Editing a nanobody against a winged helix-turn-helix regulator

The target is a winged helix-turn-helix transcriptional regulator from Actinomycetes.

Target sequence: MRVWQCEHVHPAAPSTYDDAAELLKALAHPLRLLLIHELADGPRCVHELVTTSGAAQPLVSQHLKVLRGARVVTSRRRAREVVYALADEHVIHIAADAVRHSQEEHP

Starting nanobody, numbered sequentially rather than by an antibody scheme: EVKLVESGGGLVQPGGSLRLSCAASGSNSNLEIMGWYRQTPGKQRDLVADILSTGDPDYGDSVKGRFTISRDNTKNTVYLQMNSLKPEDTAVYYCYGVGIFLKDYWGQGTQVTVSS

A model of the two together, with the target as the first chain:
């Protein structure tokens, strides 16, 4: 029984939740959710994402860097441009469900 | 699994033309990007051209204006029309495809030789 001792170190959360939390933190921005939505239909160049999001290119690029650092997106160089894509289908479902949930009426 | 099959390579004189074809087959053969890389001995593979499923092409500087890439999404096939060929275009040409999550698929390559 460990409940009565101040020197007890509480068990750290399992490392599997650390990675999931970092993923969710990377999704926690309206523009990043929009970019994920735009990428759900396939790879897009930065200029395409600028056009569809309506955000300035430096801001789009900044958020793509956040998503790439969290491994939510990957990138590939074409001859003159870089294309971005989602890393897998799981992020599509997570982001879509978060948006859908937020738009539901809650008792 | 996606399989890519190239055709159309061969020997041609300088100034001549060739048309390469590459058909994708198998599960998930609807590729978002299709295109061509080429490699000469001792060098890295260089992007020649690619084309998005939307029909948006992109070209390497050394081939722009001479090569035309196109695709037929109903046949999952990409084409490379190579005009005004030069000896410098001699290489093994690899078809490649890229899925929605940027997974790469490669053909076995076809030799193109531009020589008298």
């Amino acid at each position: 029984m460990r409940v009565w001792q101040c020197e007890h170190v509480h068990p750290a959360a399992p490392s599997t939740y650390d990675d999931a939390a970092e993923l969710l933190k990377a999704l926690a921005h309206p523009l990043r959710l929009l970019l994920i939505h735009e990428l759900a239909d396939g790879p897009r160049c930065v200029h395409e994402l600028v056009t569809t999001s309506g955000a300035a290119q430096p801001l789009v690029s900044q958020h793509l860097k956040v998503l790439r650092g969290a491994r939510v997106v990957t990138s590939r160089r074409r001859a003159r441009e870089v294309v971005y894509a989602l890393a897998d289908e799981h992020v599509i479902h997570i982001a879509a469900d978060a948006v859908r949930h937020s738009q539901e009426e809650h008792p | 699994e996606v399989k890519l099959v190239e055709s159309g390579g061969g020997l041609v004189q300088p100034g001549g033309s060739l048309r390469l074809s590459c058909a994708a087959s198998g599960s998930n053969s609807n590729l978002e990007i299709m295109g061509w890389y080429r490699q000469t001995p001792g060098k890295q593979r260089d992007l020649v051209a690619d084309i998005l499923s939307t029909g948006d092409p992109d070209y390497g500087d050394s081939v722009k204006g001479r090569f035309t890439i196109s695709r037929d999404n109903t046949k999952n096939t990409v084409y490379l029309q190579m005009n005004s060929l030069k000896p410098e275009d001699t290489a093994v040409y690899y078809c490649y495809g890229v899925g929605i999550f940027l997974k790469d698929y490669w053909g076995q390559g076809t030799q193109v030789t531009v020589s008298s």

Every structure and binding outcome here is a computed prediction, not a laboratory measurement.

What is the predicted effect on binding of Asp58→Glu, Phe101→Lys and Asp104→Glu together? Strongly negative against the reference, meaning the best design so far, here the starting nanobody. Before the edits, binder Asp58 hydrogen-bonds to the target backbone at Ala79 and Arg80, binder Phe101 lies against target Leu86 through Glu89 and Ile92, and binder Asp104 forms a salt bridge with target Arg76. The variant cannot be placed reliably on the target. Trading an aromatic ring for a charged chain is a plausible cause, but both acids also grow longer.

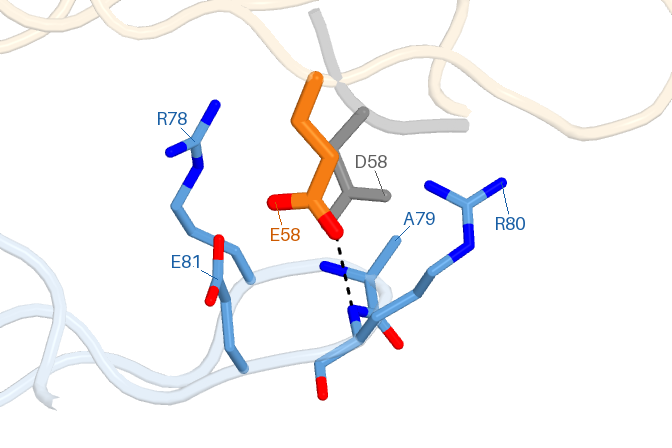
Asp58→Glu beside target Arg78, Ala79, Arg80 and Glu81, with the old side chain gray, the new one orange and target residues blue. The close-ups each come from a single predicted structure, whose polar contacts are dashed; the text follows the consensus of the predictions, so the two can differ.

Would Asp56→His, Asp58→Thr and Gly99→Arg disrupt binding? Yes, predicted binding is badly disrupted, and the variant's position is uncertain. In the reference, binder Asp56 pairs with target Arg78, binder Asp58 rests against the same arginine, and binder Gly99 grazes target Pro43. Removing two acids and adding a base may suit this arginine-rich surface poorly.

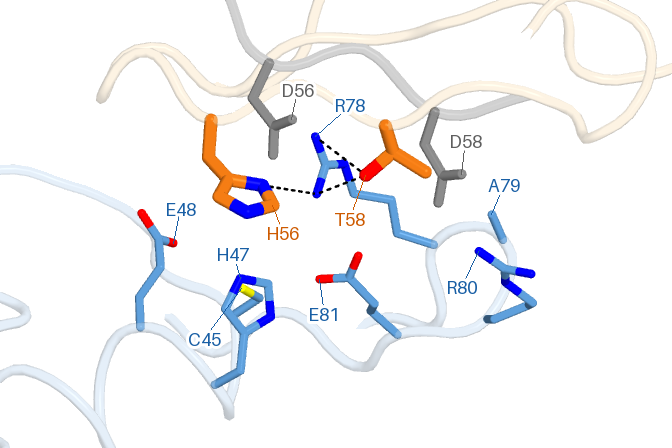
Asp58→Thr and Asp56→His near target Glu48 and Arg78 through Glu81.

Does Leu52→Tyr make this nanobody a weaker binder? Yes, it is predicted to be far weaker. Binder Leu52, in the CDR2 loop, sits against target Arg78, and with tyrosine there no dependable complex emerges. This lone edit shows that the position is sensitive, perhaps because a bulky ring cannot fit where leucine does.

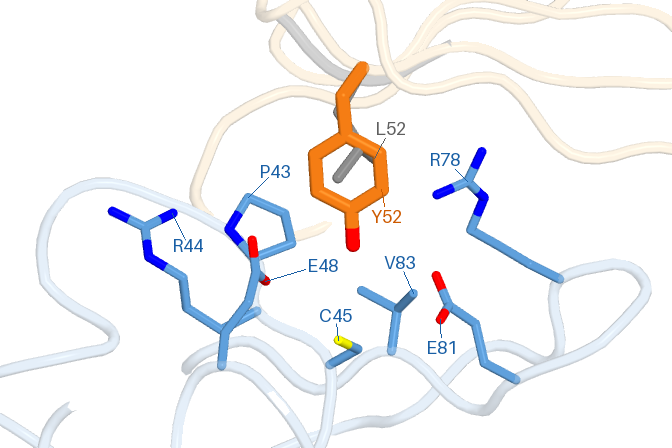
Leu52→Tyr among target residues including Cys45, Glu48, Arg78 and Val83.

Relative to the reference, would Ile33→Leu, Leu52→Glu and Asp104→Glu be expected to raise or lower binding? Lower it, most likely, and by a lot. Binder Ile33 only brushes target Arg76 and Val83, while binder Leu52 and Asp104 meet target Arg78 and Arg76, respectively. An acid beside an arginine sounds attractive, but leucine's nonpolar surface may matter more. With several edits and no trustworthy geometry, that remains a guess.

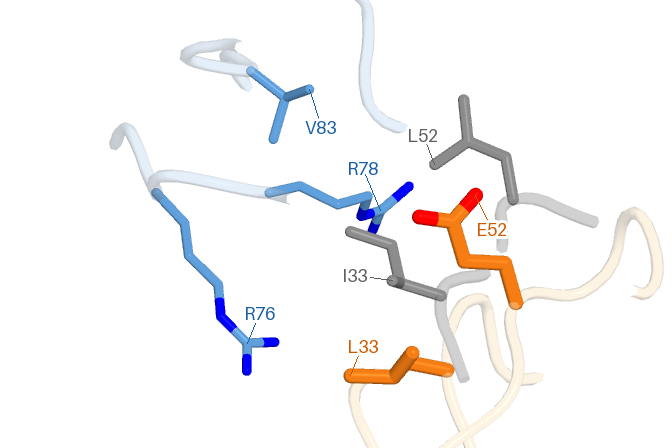
Leu52→Glu and Ile33→Leu with target Arg76, Arg78 and Val83.

Does Tyr96→Glu hurt or help binding? It helps, according to the prediction. Binder Tyr96, at the base of CDR3, leans against target Arg76, and glutamate turns that contact into a salt bridge. A complementary charge appears to serve the arginine better than a ring does. The edit is kept, and this variant becomes the reference.

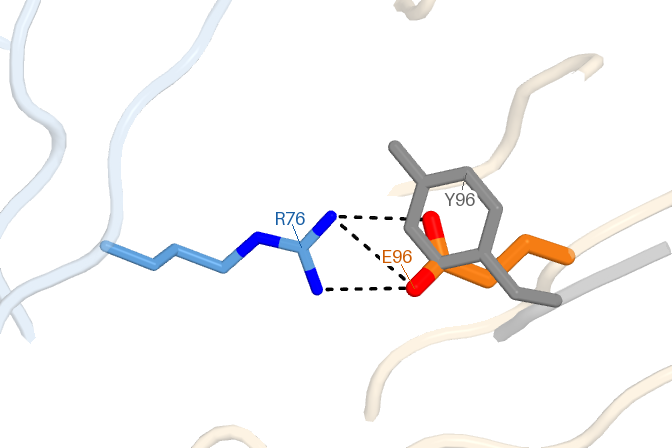
Tyr96→Glu next to target Arg76.

How does a variant with Asn28→Gly, Pro57→Ala and Phe101→Tyr stack up against the reference? Roughly level in predicted binding. Before and after, binder position 28 has no lasting contact and position 57 only skims target Arg78. Binder Tyr101 still covers target Leu86 through Glu89, losing Ile92 but gaining a hydrogen bond to the Glu89 backbone. Binder Asp58 also ceases to crowd the like charge of target Glu81. The gains and losses may cancel, and the edits are not carried forward.

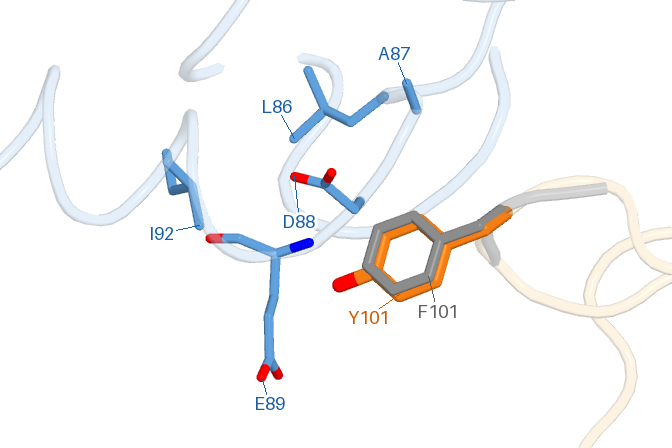
Phe101→Tyr against target Leu86 through Glu89 and Ile92.

What is the predicted effect of Phe101→Ala on binding? Negative. Of the target patch under the ring, alanine reaches only Ala87, and neighbouring binder Ile100 loses touch with target Gly42. A methyl group seems too small to cover this surface.

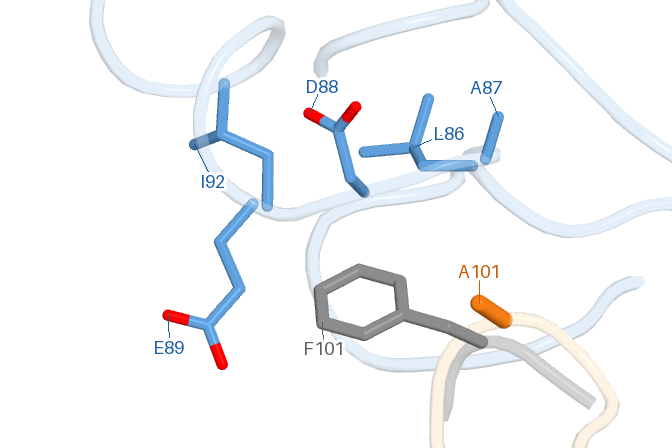
Phe101→Ala with target Leu86, Ala87, Asp88, Glu89 and Ile92.

Would Phe101→Leu disrupt binding? Yes, modelled binding suffers. Leucine is larger than alanine and still hydrophobic, yet it keeps contact only with target Asp88. Since the variant with tyrosine holds level, the patch probably favors a broad, flat ring over hydrophobicity alone.

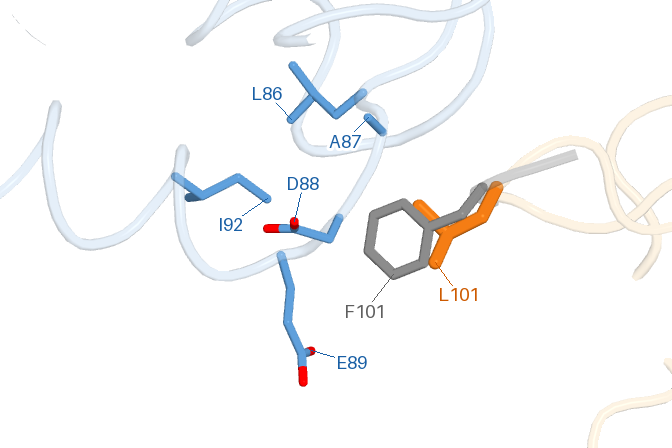
Phe101→Leu beside target Leu86 through Glu89 and Ile92.

Does Asp50→Glu make the nanobody a weaker binder? Yes, much weaker in the prediction. Binder Asp50, in CDR2, nestles against target Arg78 with a salt bridge and a hydrogen bond involving the backbone. Glutamate keeps the charge, yet the variant finds no convincing placement. One extra methylene may push the carboxylate out of a closely fitted arrangement.

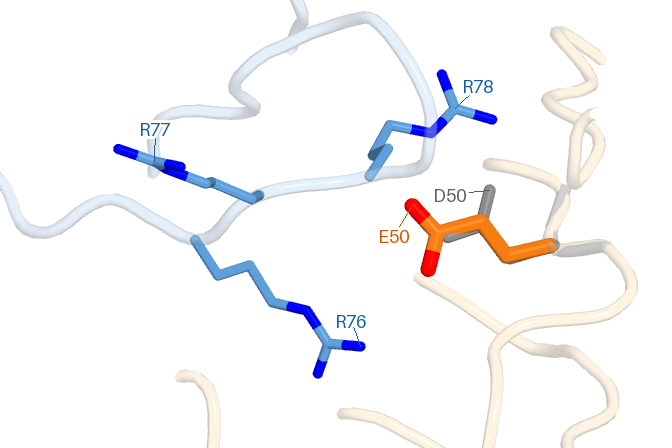
Asp50→Glu near target Arg76, Arg77 and Arg78, with the variant laid onto the reference's pose.

Would Thr54→Val, Pro57→Phe and Glu96→Arg be expected to raise or lower binding? Most likely lower it sharply. Binder Thr54 touches target Arg44 and hydrogen-bonds to target Glu48, and valine lacks its hydroxyl. Binder Pro57 hardly meets target Arg78. Arginine at binder position 96 replaces the salt bridge partner of target Arg76 with a like charge. Any of these edits could contribute, and the complex is too uncertain to separate them.

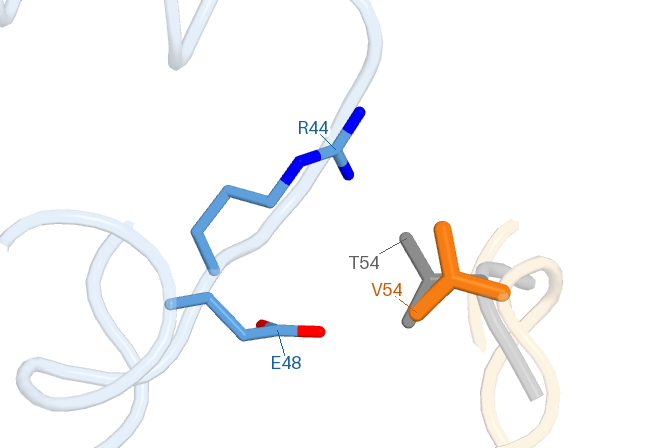
Thr54→Val with target Arg44 and Glu48.

Do Tyr59→Lys and Leu102→Thr hurt or help? They hurt predicted binding severely, leaving no well-defined complex. Binder Tyr59 has only a glancing contact with target Ala79, whereas binder Leu102, in CDR3, sits among target Pro43, Thr74, Ser75, Arg76 and Ala85. The shorter, more polar threonine is the likelier culprit, though it is not tested alone.

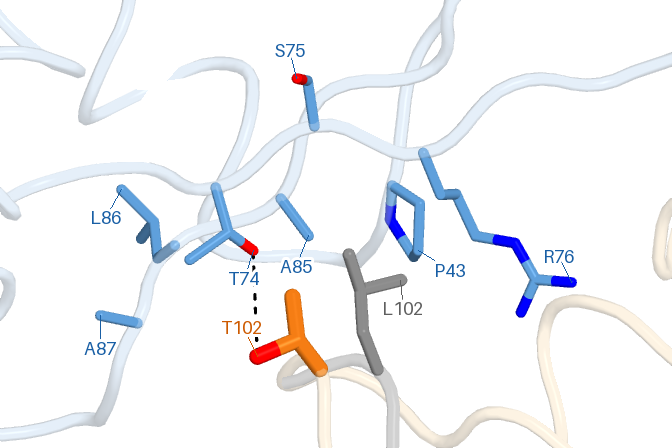
Leu102→Thr among target Pro43, Thr74 through Arg76 and Ala85.

Where does a variant with Glu32→Ile, Leu52→Ala and Glu96→Phe stand against the reference? Far behind it on computed binding. Binder Glu32 lies against target Gly42 and Pro43, but where isoleucine would sit is unresolved, like the rest of this interface. Alanine shrinks the side chain facing target Arg78, and phenylalanine cannot form the salt bridge to target Arg76, so the hold on both arginines may suffer.

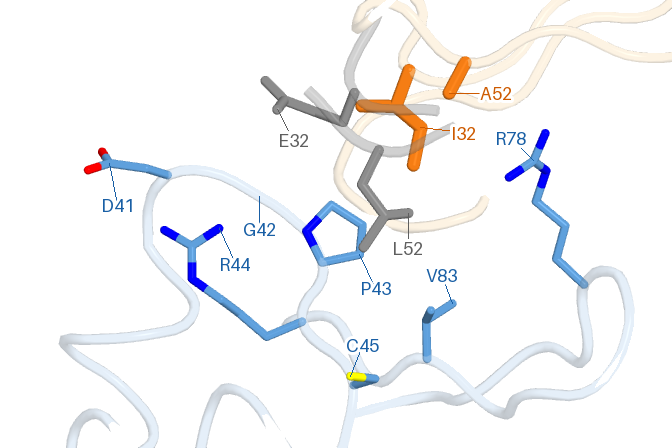
Glu32→Ile and Leu52→Ala near target Gly42, Pro43, Arg78 and Val83.

What effect are Leu52→Ile and Leu102→Ser predicted to have on binding? A strongly negative one, with no settled binding geometry. Isoleucine moves the branch point of the side chain touching target Arg78, and serine removes most of the nonpolar bulk lying between target Pro43 and Ala85. Either change in shape could spoil the fit, and the reference keeps both leucines.

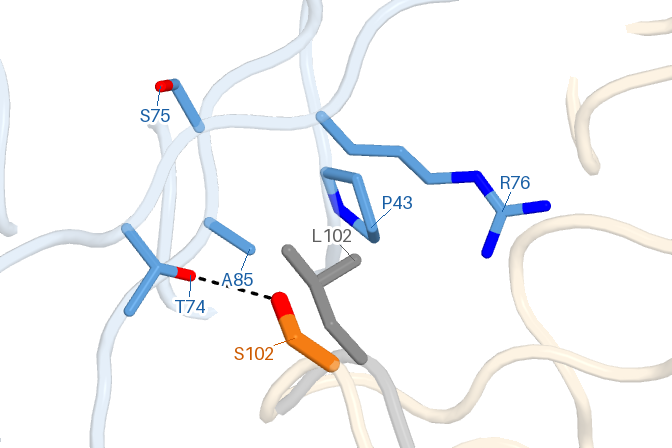
Leu102→Ser with target Pro43, Thr74, Ser75, Arg76 and Ala85.

Would Asp56→Asn, Ile100→Arg and Asp104→Glu disrupt binding? No, they enhance it in the prediction. Binder Asn56 gives up the salt bridge to target Arg78 but keeps the backbone hydrogen bond, and no longer holds a negative charge near target Glu48 and Glu81. The close approach of binder Asp58 to target Glu81 also disappears. Binder Arg100 trades contact with target Gly42 for a hydrogen bond to the backbone of target Ala40.

Binder Asp104 has no stable contact in the reference carrying Glu96, whereas the longer Glu104 reaches target Arg76 for a salt bridge. Less repulsion and better reach may both help, though no edit is isolated. Asp104→Glu also appears in two earlier losing variants, a reminder that a group's outcome need not describe each member. This variant becomes the reference.

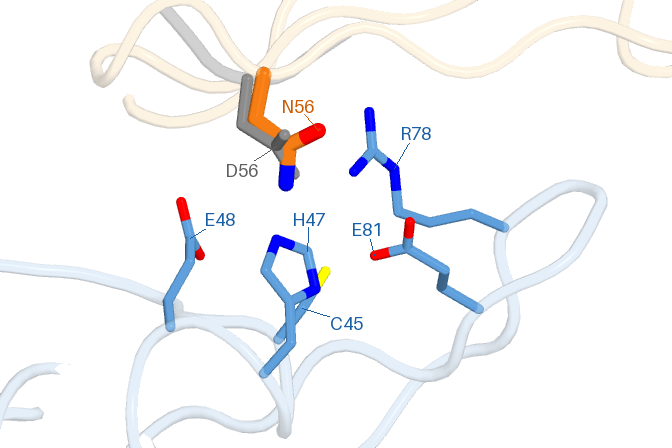
Asp56→Asn among target Cys45, His47, Glu48, Arg78 and Glu81.

Do Glu32→Tyr and Thr54→Gln make the nanobody a weaker binder? No, it is predicted to be a stronger one. In CDR1, binder Glu32 meets just target Gly42 and Pro43. Tyrosine spreads across target Pro43, Arg44, Glu48 and Val83, hydrogen-bonding to Glu48 and the Cys45 backbone. Binder Gln54 keeps a hydrogen bond to target Glu48 but leaves Arg44. Binder Ile33 loses contact with target Pro43, as does binder Leu47 with target Arg78 and Ala79. A ring with a polar tip plausibly outweighs those losses, although the edits are only tested together. Both join the reference.

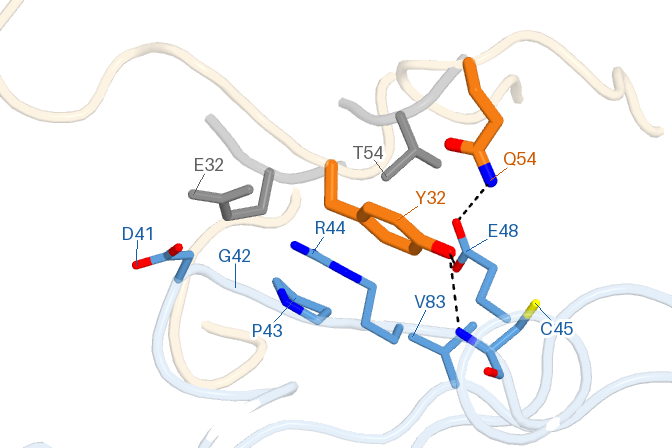
Glu32→Tyr and Thr54→Gln beside target Pro43, Arg44, Cys45, Glu48 and Val83.

Relative to this reference, would Tyr32→Glu, Glu96→Tyr and Lys103→Asp be expected to raise or lower binding? Lower it greatly, in all likelihood. Binder Glu32 retains only target Pro43, binder Tyr96 touches target Arg76 without a salt bridge, and binder Gln54 loses its bond to target Glu48. Binder position 103 makes no consistent contact either way. Hydrogen bonds regained from binder Asp58 to the target backbone at Ala79 and Arg80 apparently cannot compensate.

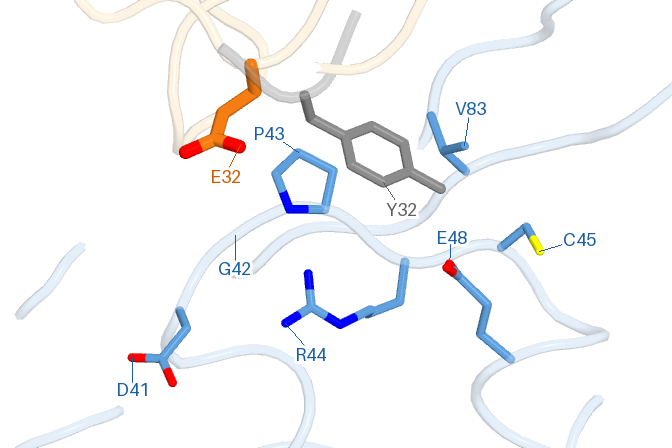
Tyr32→Glu with target Pro43, Arg44, Cys45, Glu48 and Val83.

How does a variant with Leu52→Met and Phe101→Val compare with the reference? It falls far behind on predicted binding. Binder Met52 keeps target Arg78 and adds Cys45, but binder Val101 merely grazes target Thr74 and Ala85 through Ala87. Binder Tyr32 loses target Arg44 and its bond to the Cys45 backbone, and binder Gln54 loses target Glu48. New contacts from binder Asp58 to the target backbone and from binder Val98 to target Arg76 do not rescue the variant. Losing the ring fits the earlier results at position 101, though methionine may share the blame.

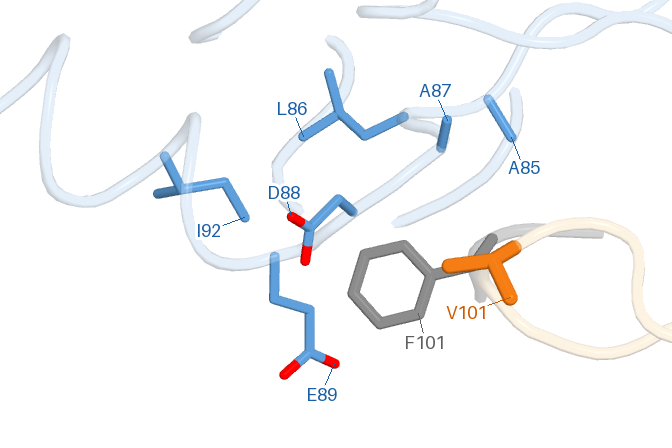
Phe101→Val against target Ala85 through Glu89 and Ile92.

The best design overall carries Glu32→Tyr, Thr54→Gln, Asp56→Asn, Tyr96→Glu, Ile100→Arg and Asp104→Glu. It is predicted to bind far better than the starting nanobody, and its interface is modelled with confidence.

Final sequence: EVKLVESGGGLVQPGGSLRLSCAASGSNSNLYIMGWYRQTPGKQRDLVADILSQGNPDYGDSVKGRFTISRDNTKNTVYLQMNSLKPEDTAVYYCEGVGRFLKEYWGQGTQVTVSS

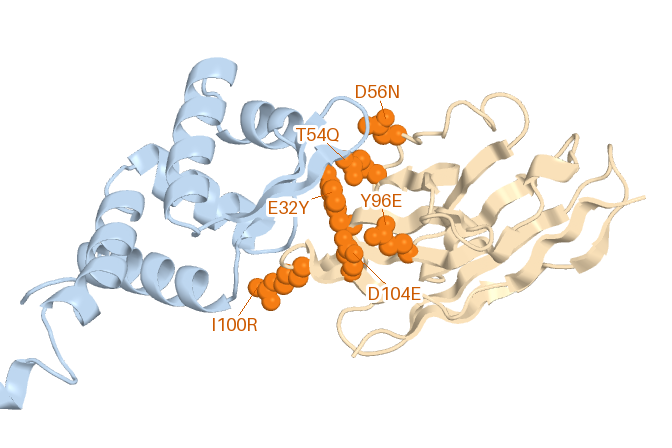
The whole final complex, with the target pale blue, the binder pale orange and side chains that differ from the start as orange spheres.

What, then, does this target want from a binder? The predictions favor well-placed acids facing its strand arginines: binder Glu96 and Glu104 for target Arg76, and the short binder Asp50, supported by nonpolar Leu52, for target Arg78. Near the target's own acids, Glu48 and Glu81, they appear to favor neutral hydrogen-bonding residues such as binder Tyr32, Gln54 and Asn56, though these, like binder Arg100 at the target's Ala40 backbone, arrive only in combinations. They also favor an aromatic ring at binder position 101 over target Leu86 through Glu89, and probably leucine at binder position 102 between target Pro43 and Ala85.

The clearest things to avoid in the binder are lengthening Asp50, putting tyrosine at position 52 and replacing the ring at 101 with a smaller aliphatic side chain. Combined edits also warn, less directly, against other replacements for Leu52, small polar residues at 102 and giving up the acid at 96.